Side-chain swaps in an antibody Fv designed against acetolactate synthase small subunit

The target is the acetolactate synthase small subunit from Chryseobacterium.

Target sequence: MTGKKEFTVTVYMQNRTGVLNRVSIIFSRRRVNIESLNVTSSEMPGIKKVVFVLSEAEEAMRKIIRQIEKQIDVLQVYHHINSPVSAIVSNN

Starting Fv, numbered sequentially along the heavy (H:) and light (L:) chains, whose prefixes distinguish its residues from the target's: VH: EVQLLESGGGLVQPGGSLRLSCAASGFTFSDVTLSWVRQAPGKGLEWVSAIDLQIGITYYADSVKGRFTISRDNSKNTLYLQMNSLRAEDTAVYYCARDDSKSSDSLDLWGRGTLVTVSS VL: QSVLTQPPSVSAAPGQKVTISCSGSSSLIGAGYMSWYQQLPGTAPKLLIYDDEDRPSGIPDRFSGSKSGTSATLGITGLQTGDEADYYCGTFDNSLLAFVFGGGTKLTVL

This is the structural model for those sequences.
Amino acid sequence: MTGKKEFTVTVYMQNRTGVLNRVSIIFSRRRVNIESLNVTSSEMPGIKKVVFVLSEAEEAMRKIIRQIEKQIDVLQVYHHINSPVSAIVSNN
Amino acid sequence: EVQLLESGGGLVQPGGSLRLSCAASGFTFSDVTLSWVRQAPGKGLEWVSAIDLQIGITYYADSVKGRFTISRDNSKNTLYLQMNSLRAEDTAVYYCARDDSKSSDSLDLWGRGTLVTVSS
Amino acid sequence: QSVLTQPPSVSAAPGQKVTISCSGSSSLIGAGYMSWYQQLPGTAPKLLIYDDEDRPSGIPDRFSGSKSGTSATLGITGLQTGDEADYYCGTFDNSLLAFVFGGGTKLTVL
Repeated sequence: MTGKKEFTVTVYMQNRTGVLNRVSIIFSRRRVNIESLNVTSSEMPGIKKVVFVLSEAEEAMRKIIRQIEKQIDVLQVYHHINSPVSAIVSNN
Repeated sequence: EVQLLESGGGLVQPGGSLRLSCAASGFTFSDVTLSWVRQAPGKGLEWVSAIDLQIGITYYADSVKGRFTISRDNSKNTLYLQMNSLRAEDTAVYYCARDDSKSSDSLDLWGRGTLVTVSS
Repeated sequence: QSVLTQPPSVSAAPGQKVTISCSGSSSLIGAGYMSWYQQLPGTAPKLLIYDDEDRPSGIPDRFSGSKSGTSATLGITGLQTGDEADYYCGTFDNSLLAFVFGGGTKLTVL
């Protein structure tokens, strides 16, 4: 409502103790509530896939994603906006 | 008025203990992270410890782990630093500082500091 | 022996521009968001820049921040004698779960 959009953020990371915690702390420190979190194995041995759903302003989320992308043991980050209403407003 | 006010500094012998307080006002205490930052005379800033007041996670610099304990009393809007096994190198002005969680990685509000002197 | 390295001092005349550098590892500076602090003589530090380049309300636009590679830079234009202070960079190290300051830079306005 106040510029917040729902995001799906997909993180591929090394399957090592503490990596998920370090990534999750980035969201916590910026007071971004994790609406859902799903952890699955990937096809690559030793690599896990973590999918977050969360709400935040687009500018703030971009800063958070940049920070996650640069963490040691984080291989790749993908994201997209889930809200169709937000996409319509952006095109006008 | 938004402010942080430190107290409890003083002279203590090596090996002694001291507890610092930081009184917060003018903002919602449970919505921020508070830090202790120290500055030895004529030296730079050194971050010491922090607590996320919403979720209770604590952080410590390696130089103070096992000797210092950060805590709070939410009913008094007060942050504490319990300092044990004090050493001469702990002599410093100790500041209380707020991390505005929305801008993260920054300390946007500072107290005036309280002096701790560790001397024989 | 800070993991963030700043020059110990810089100087310039009133009205001139000065830059203060802050160097560190790519995992620290590249992965973090940098902040800058001013400490006037005998006072507590004050936040000047956060999130690499943003200014808090009340900080004039002659203070600027930027970051490139493994270096962050504080720029100050239109130097005034009141800008004489110590300047610190800082960031949160997500690997160590600890905040880190640079060693500080003394600015002299001559």

All structures and effects on binding described here are computed predictions, not measurements.

L:Tyr33Leu gives a worse predicted binder than the starting design, which remains the reference. In CDR-L1, the tyrosine lies against Arg30, Lys63, Arg66 and Gln67 and hydrogen-bonds to Arg66 and the Lys63 backbone. Leucine reaches only Gln67, and L:Asp52 loses its salt bridge to Arg66. New contacts between L:Ala31 and Gln71 do not compensate, suggesting that a broad ring is needed to span these long side chains.

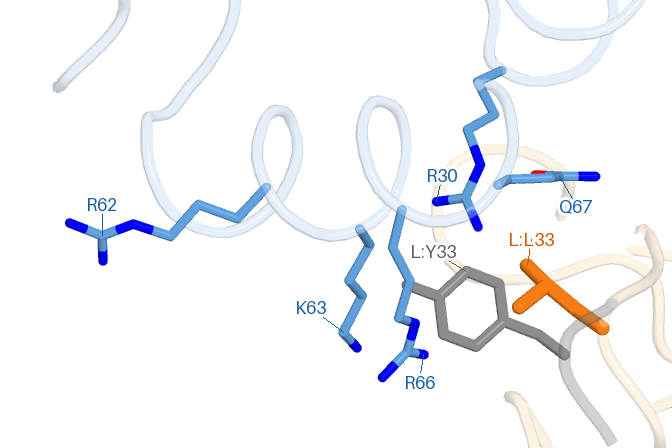
L:Tyr33Leu with target Arg30, Arg62, Lys63, Arg66 and Gln67, showing the old side chain in gray, the new one in orange and the target's residues in blue. Here and below, any dashes link polar atoms that lie close in one sampled model; only those that persist from model to model count as bonds in the text.

Carrying L:Leu97Asp, the binder is predicted to be severely impaired relative to the reference. The CDR-L3 leucine rests on Ile25 of a target helix, whereas the variant cannot be placed on the target with confidence. A charge beside this hydrophobic residue is probably costly, even on an otherwise basic surface.

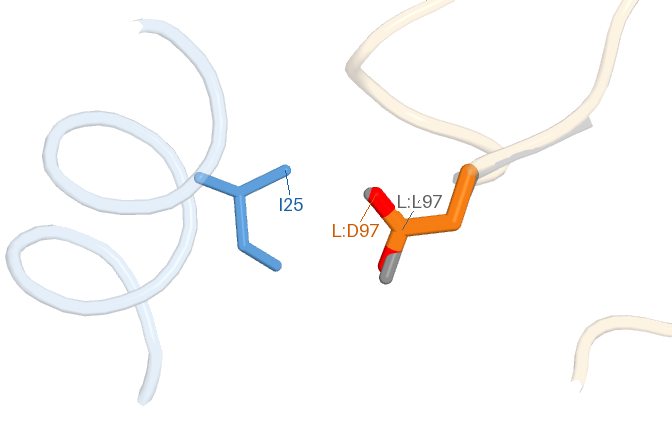
L:Leu97Asp overlaid on the earlier design's pose, with target Ile25.

H:Asp99Tyr with L:Asp51Gly is computed to bind more weakly than the reference. H:Asp99 in CDR-H3 forms a salt bridge with Arg29, and L:Asp51 in CDR-L2 forms one with Lys63. The variant yields no reliable binding geometry. Losing both charge pairs is a plausible cause, but the effects of the two swaps cannot be separated.

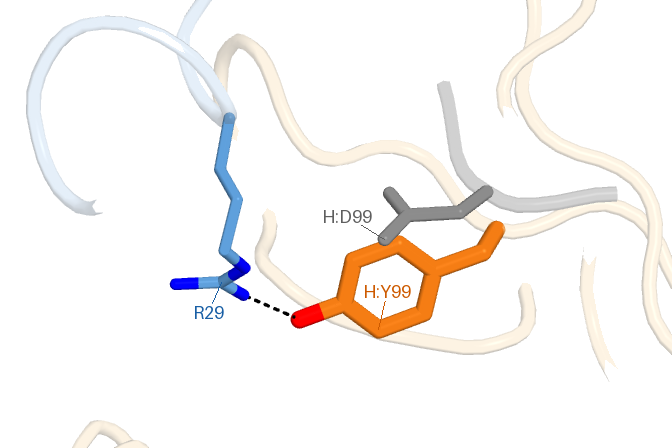
H:Asp99Tyr with target Arg29.

With H:Ser101Thr, the binder is expected to attach about as firmly as the reference, and the swap is not kept. The CDR-H3 serine sits against Arg31, while threonine only grazes Arg29, Arg30 and Arg31. Close contact here appears to matter little.

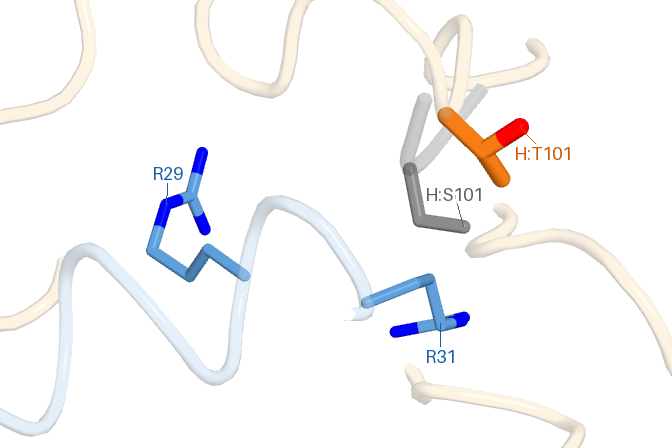
H:Ser101Thr with target Arg29 and Arg31.

Versus the reference, the L:Asn94Tyr variant is predicted to be the stronger binder, and it becomes the new reference. The CDR-L3 asparagine hydrogen-bonds to the Arg22 backbone. Tyrosine instead covers Ile25, Ile26 and Arg29 and hydrogen-bonds to Arg29. Its ring suits the isoleucines and its hydroxyl suits the arginine, which apparently outweighs the loss of the contacts that L:Tyr33 and L:Asp52 made with Arg66. A repulsive approach of L:Lys67 to Arg66 also disappears.

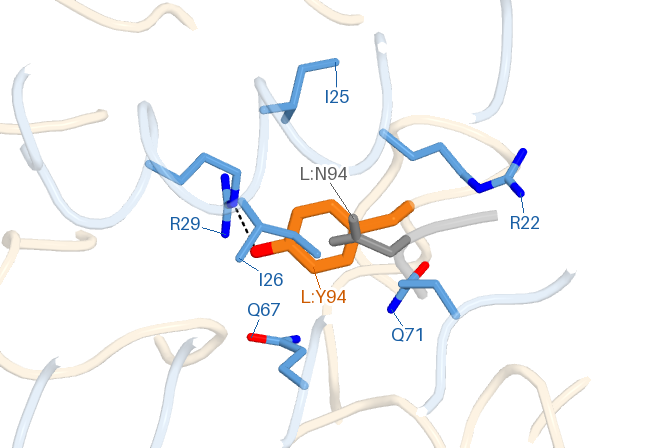
L:Asn94Tyr with target Arg22, Ile25, Ile26, Arg29, Gln67 and Gln71.

The L:Ser27Ala variant is expected to bind about as well as the reference and is not adopted. Both residues touch Ile72 in a target loop, so the hydroxyl at this CDR-L1 position seems dispensable.

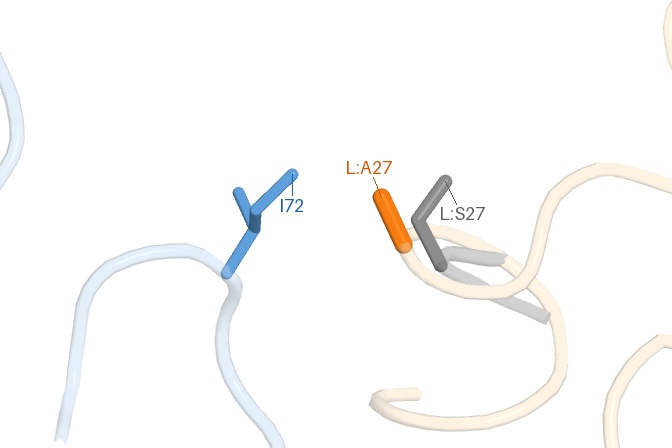
L:Ser27Ala with target Ile72.

H:Asp99Glu produces essentially no change in predicted binding, and aspartate stays. Glutamate preserves the salt bridge to Arg29, suggesting that the pairing tolerates an extra methylene group.

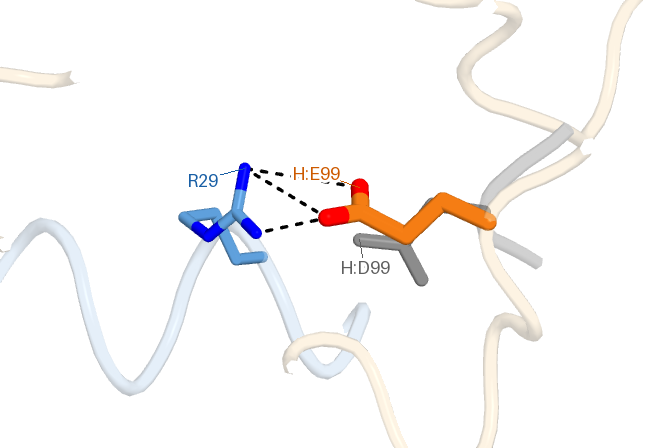
H:Asp99Glu with target Arg29.

Carrying L:Asp51Glu, the binder is about unchanged in modelled binding, so the reference stands. Aspartate pairs with Lys63, and the longer glutamate reaches both Lys63 and Arg30. The additional salt bridge brings no evident benefit, and the contacts do not reveal why.

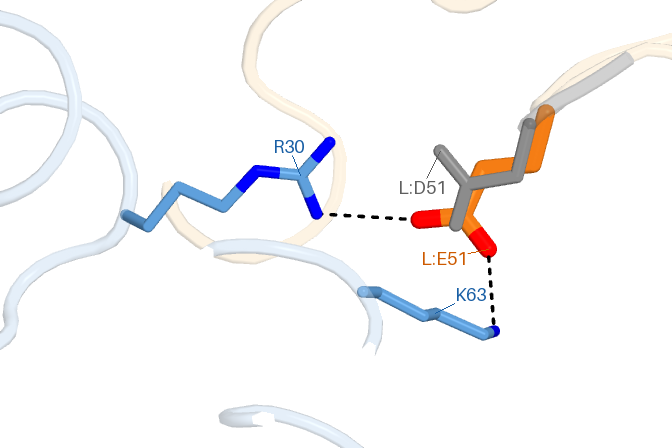
L:Asp51Glu with target Arg30 and Lys63.

L:Ala31Tyr is weaker than the reference in predicted binding and is dropped. Both residues lie against Lys70, so the ring finds no new partner. Nearby in CDR-L1, L:Ser27 loses contact with Ile72, although L:Asp51 gains a salt bridge to Arg30. The added bulk may shift the loop unfavorably.

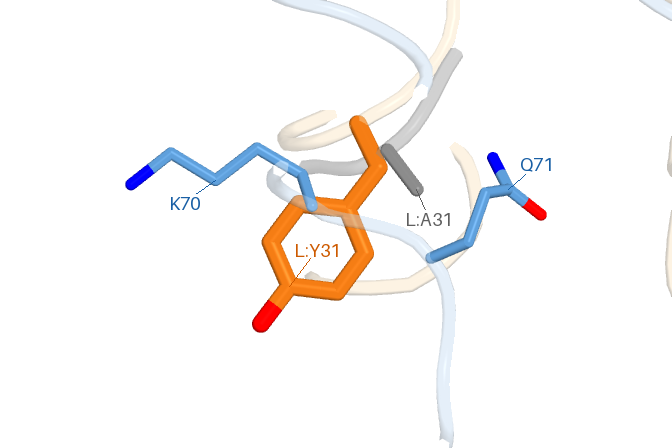
L:Ala31Tyr with target Lys70 and Gln71.

With H:Asp52Gly, the binder is expected to hold the target less firmly than the reference does. The CDR-H2 aspartate forms a salt bridge with Arg31 in a target loop, while glycine makes no persistent contact. The lost charge pair is the simplest explanation, and aspartate is retained.

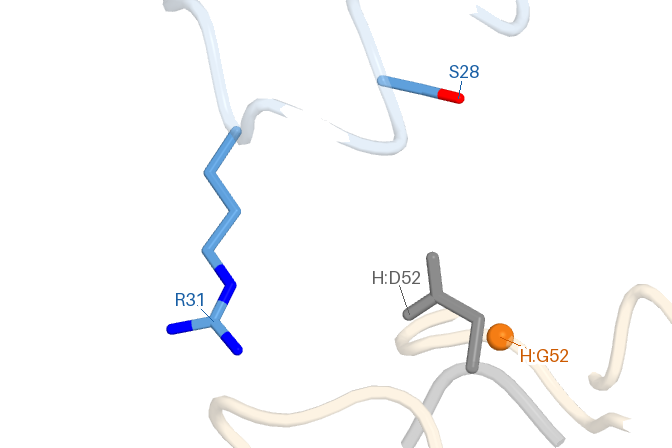
H:Asp52Gly with target Ser28 and Arg31.

Versus the reference, the L:Tyr33Trp variant is predicted to be an equally good binder, and tyrosine stays. Tryptophan still covers Lys63 and Gln67 but leaves Arg30, and it trades the hydrogen bond to the Lys63 backbone for one to Gln67. Together with the leucine result, this suggests that a large aromatic side chain matters more than any particular hydrogen bond.

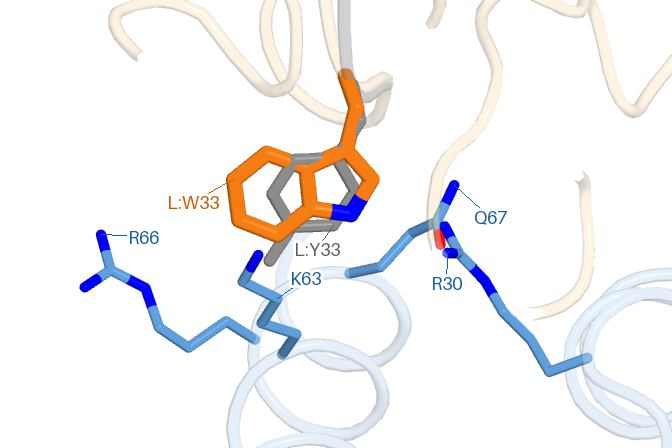
L:Tyr33Trp with target Arg30, Lys63, Arg66 and Gln67.

The H:Ser104Pro variant is predicted to bind more tightly than the reference and replaces it. By this stage the serine only brushes Arg30. Proline fits against Arg29 and Arg30, and its backbone accepts a hydrogen bond from Arg29. The H:Lys102 backbone also gains a hydrogen bond to Arg30. Proline restricts backbone rotation, so it may hold CDR-H3 in a shape suited to these arginines.

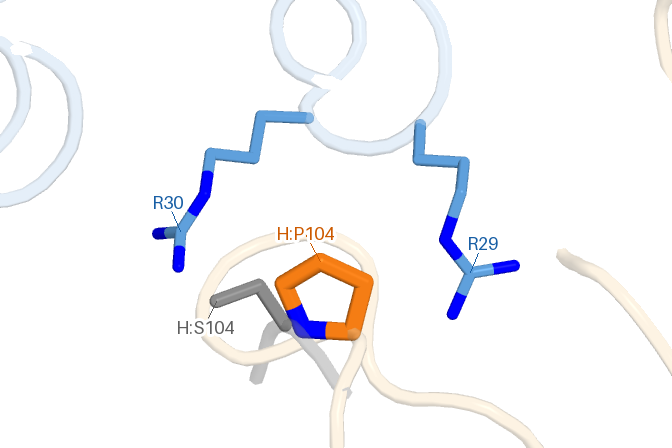
H:Ser104Pro with target Arg29 and Arg30.

H:Asp105Leu gives a far worse predicted binder and is rejected. The CDR-H3 aspartate forms a salt bridge with Arg29 and a hydrogen bond to Gln67, whereas leucine merely touches Arg29. L:Tyr94 also loses its hold on Arg29, and H:Lys102 its bond to Arg30. The carboxylate probably positions Arg29 for other partners as well as balancing its charge.

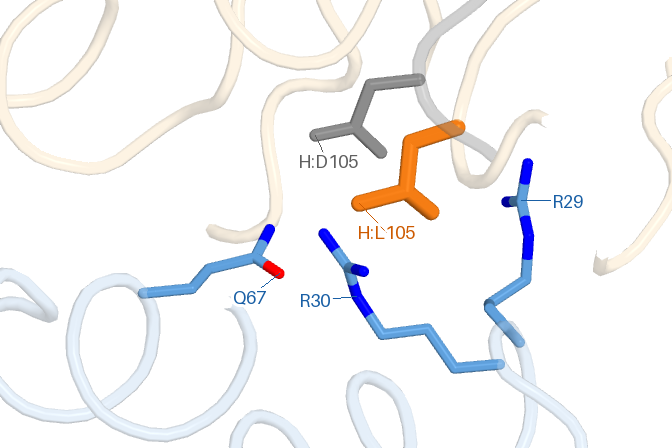
H:Asp105Leu with target Arg29, Arg30 and Gln67.

Carrying L:Gly32Asn and L:Leu96His, the binder improves on the reference in predicted binding, and both swaps are carried forward. In CDR-L1, glycine scarcely meets Gln67, while the asparagine amide hydrogen-bonds to Gln67 and Gln71. Neither residue at L:96 in CDR-L3 makes a lasting target contact. L:Asp51 gains a salt bridge to Arg30, but H:Pro104 leaves Arg29 and H:Lys102 loses its bond to Arg30. The new amide bonds offer a plausible explanation, although neither swap is tested alone.

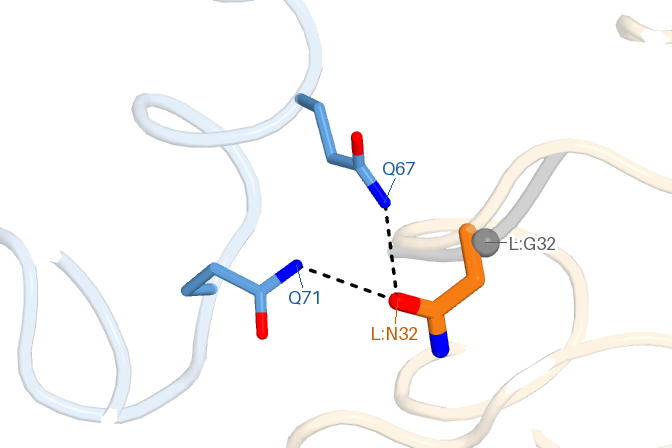
L:Gly32Asn with target Gln67 and Gln71.

H:Pro104Leu with L:Tyr94Val is computed to be weaker than the reference, and neither swap is kept. Leucine contacts Arg29 where proline contacted Arg30. Valine touches only Arg22 and Ile26, giving up the tyrosine's contacts with Ile25, Arg29 and Gln67, and L:Asn32 loses its bonds to both glutamines. Reduced coverage and a more flexible CDR-H3 could each contribute.

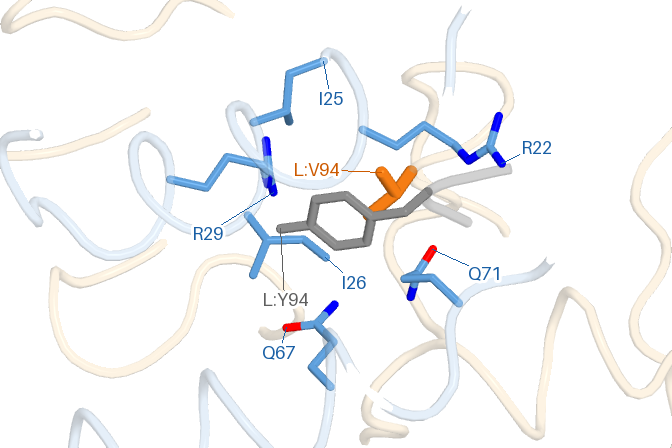
L:Tyr94Val with target Arg22, Ile25, Ile26, Arg29, Gln67 and Gln71.

The best design overall combines L:Asn94Tyr, H:Ser104Pro, L:Gly32Asn and L:Leu96His. It is predicted to bind far better than the starting design, and its interface is modelled with confidence.

Final sequence: VH: EVQLLESGGGLVQPGGSLRLSCAASGFTFSDVTLSWVRQAPGKGLEWVSAIDLQIGITYYADSVKGRFTISRDNSKNTLYLQMNSLRAEDTAVYYCARDDSKSPDSLDLWGRGTLVTVSS VL: QSVLTQPPSVSAAPGQKVTISCSGSSSLIGANYMSWYQQLPGTAPKLLIYDDEDRPSGIPDRFSGSKSGTSATLGITGLQTGDEADYYCGTFDYSHLAFVFGGGTKLTVL

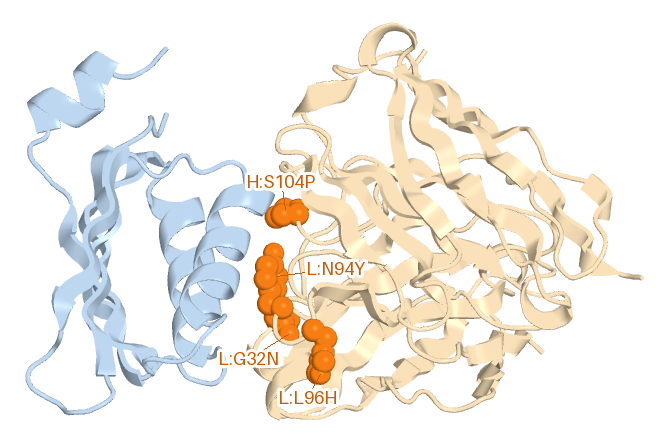
The final complex, with the target in pale blue, the binder in pale orange and the side chains that differ from the start as orange spheres.

The predictions favor a binder that meets this basic, largely helical site with well-placed carboxylates: H:Asp105 and H:Asp99 at Arg29, H:Asp52 at Arg31, and L:Asp51 at Lys63 and Arg30. Glutamate serves equally well at H:99 and L:51. The hydrophobic patch of Ile25 and Ile26 is best covered by leucine at L:97 and tyrosine at L:94, which also bonds to Arg29. The models further prefer a large aromatic at L:33, proline at H:104 and a small residue at L:31. Asparagine at L:32 suits Gln67 and Gln71, though its benefit is seen only alongside L:His96. The changes to avoid are removing the acids that face Arg29 and Arg31, placing a charge against Ile25, shrinking the ring at L:33 to an aliphatic side chain, and adding bulk at L:31.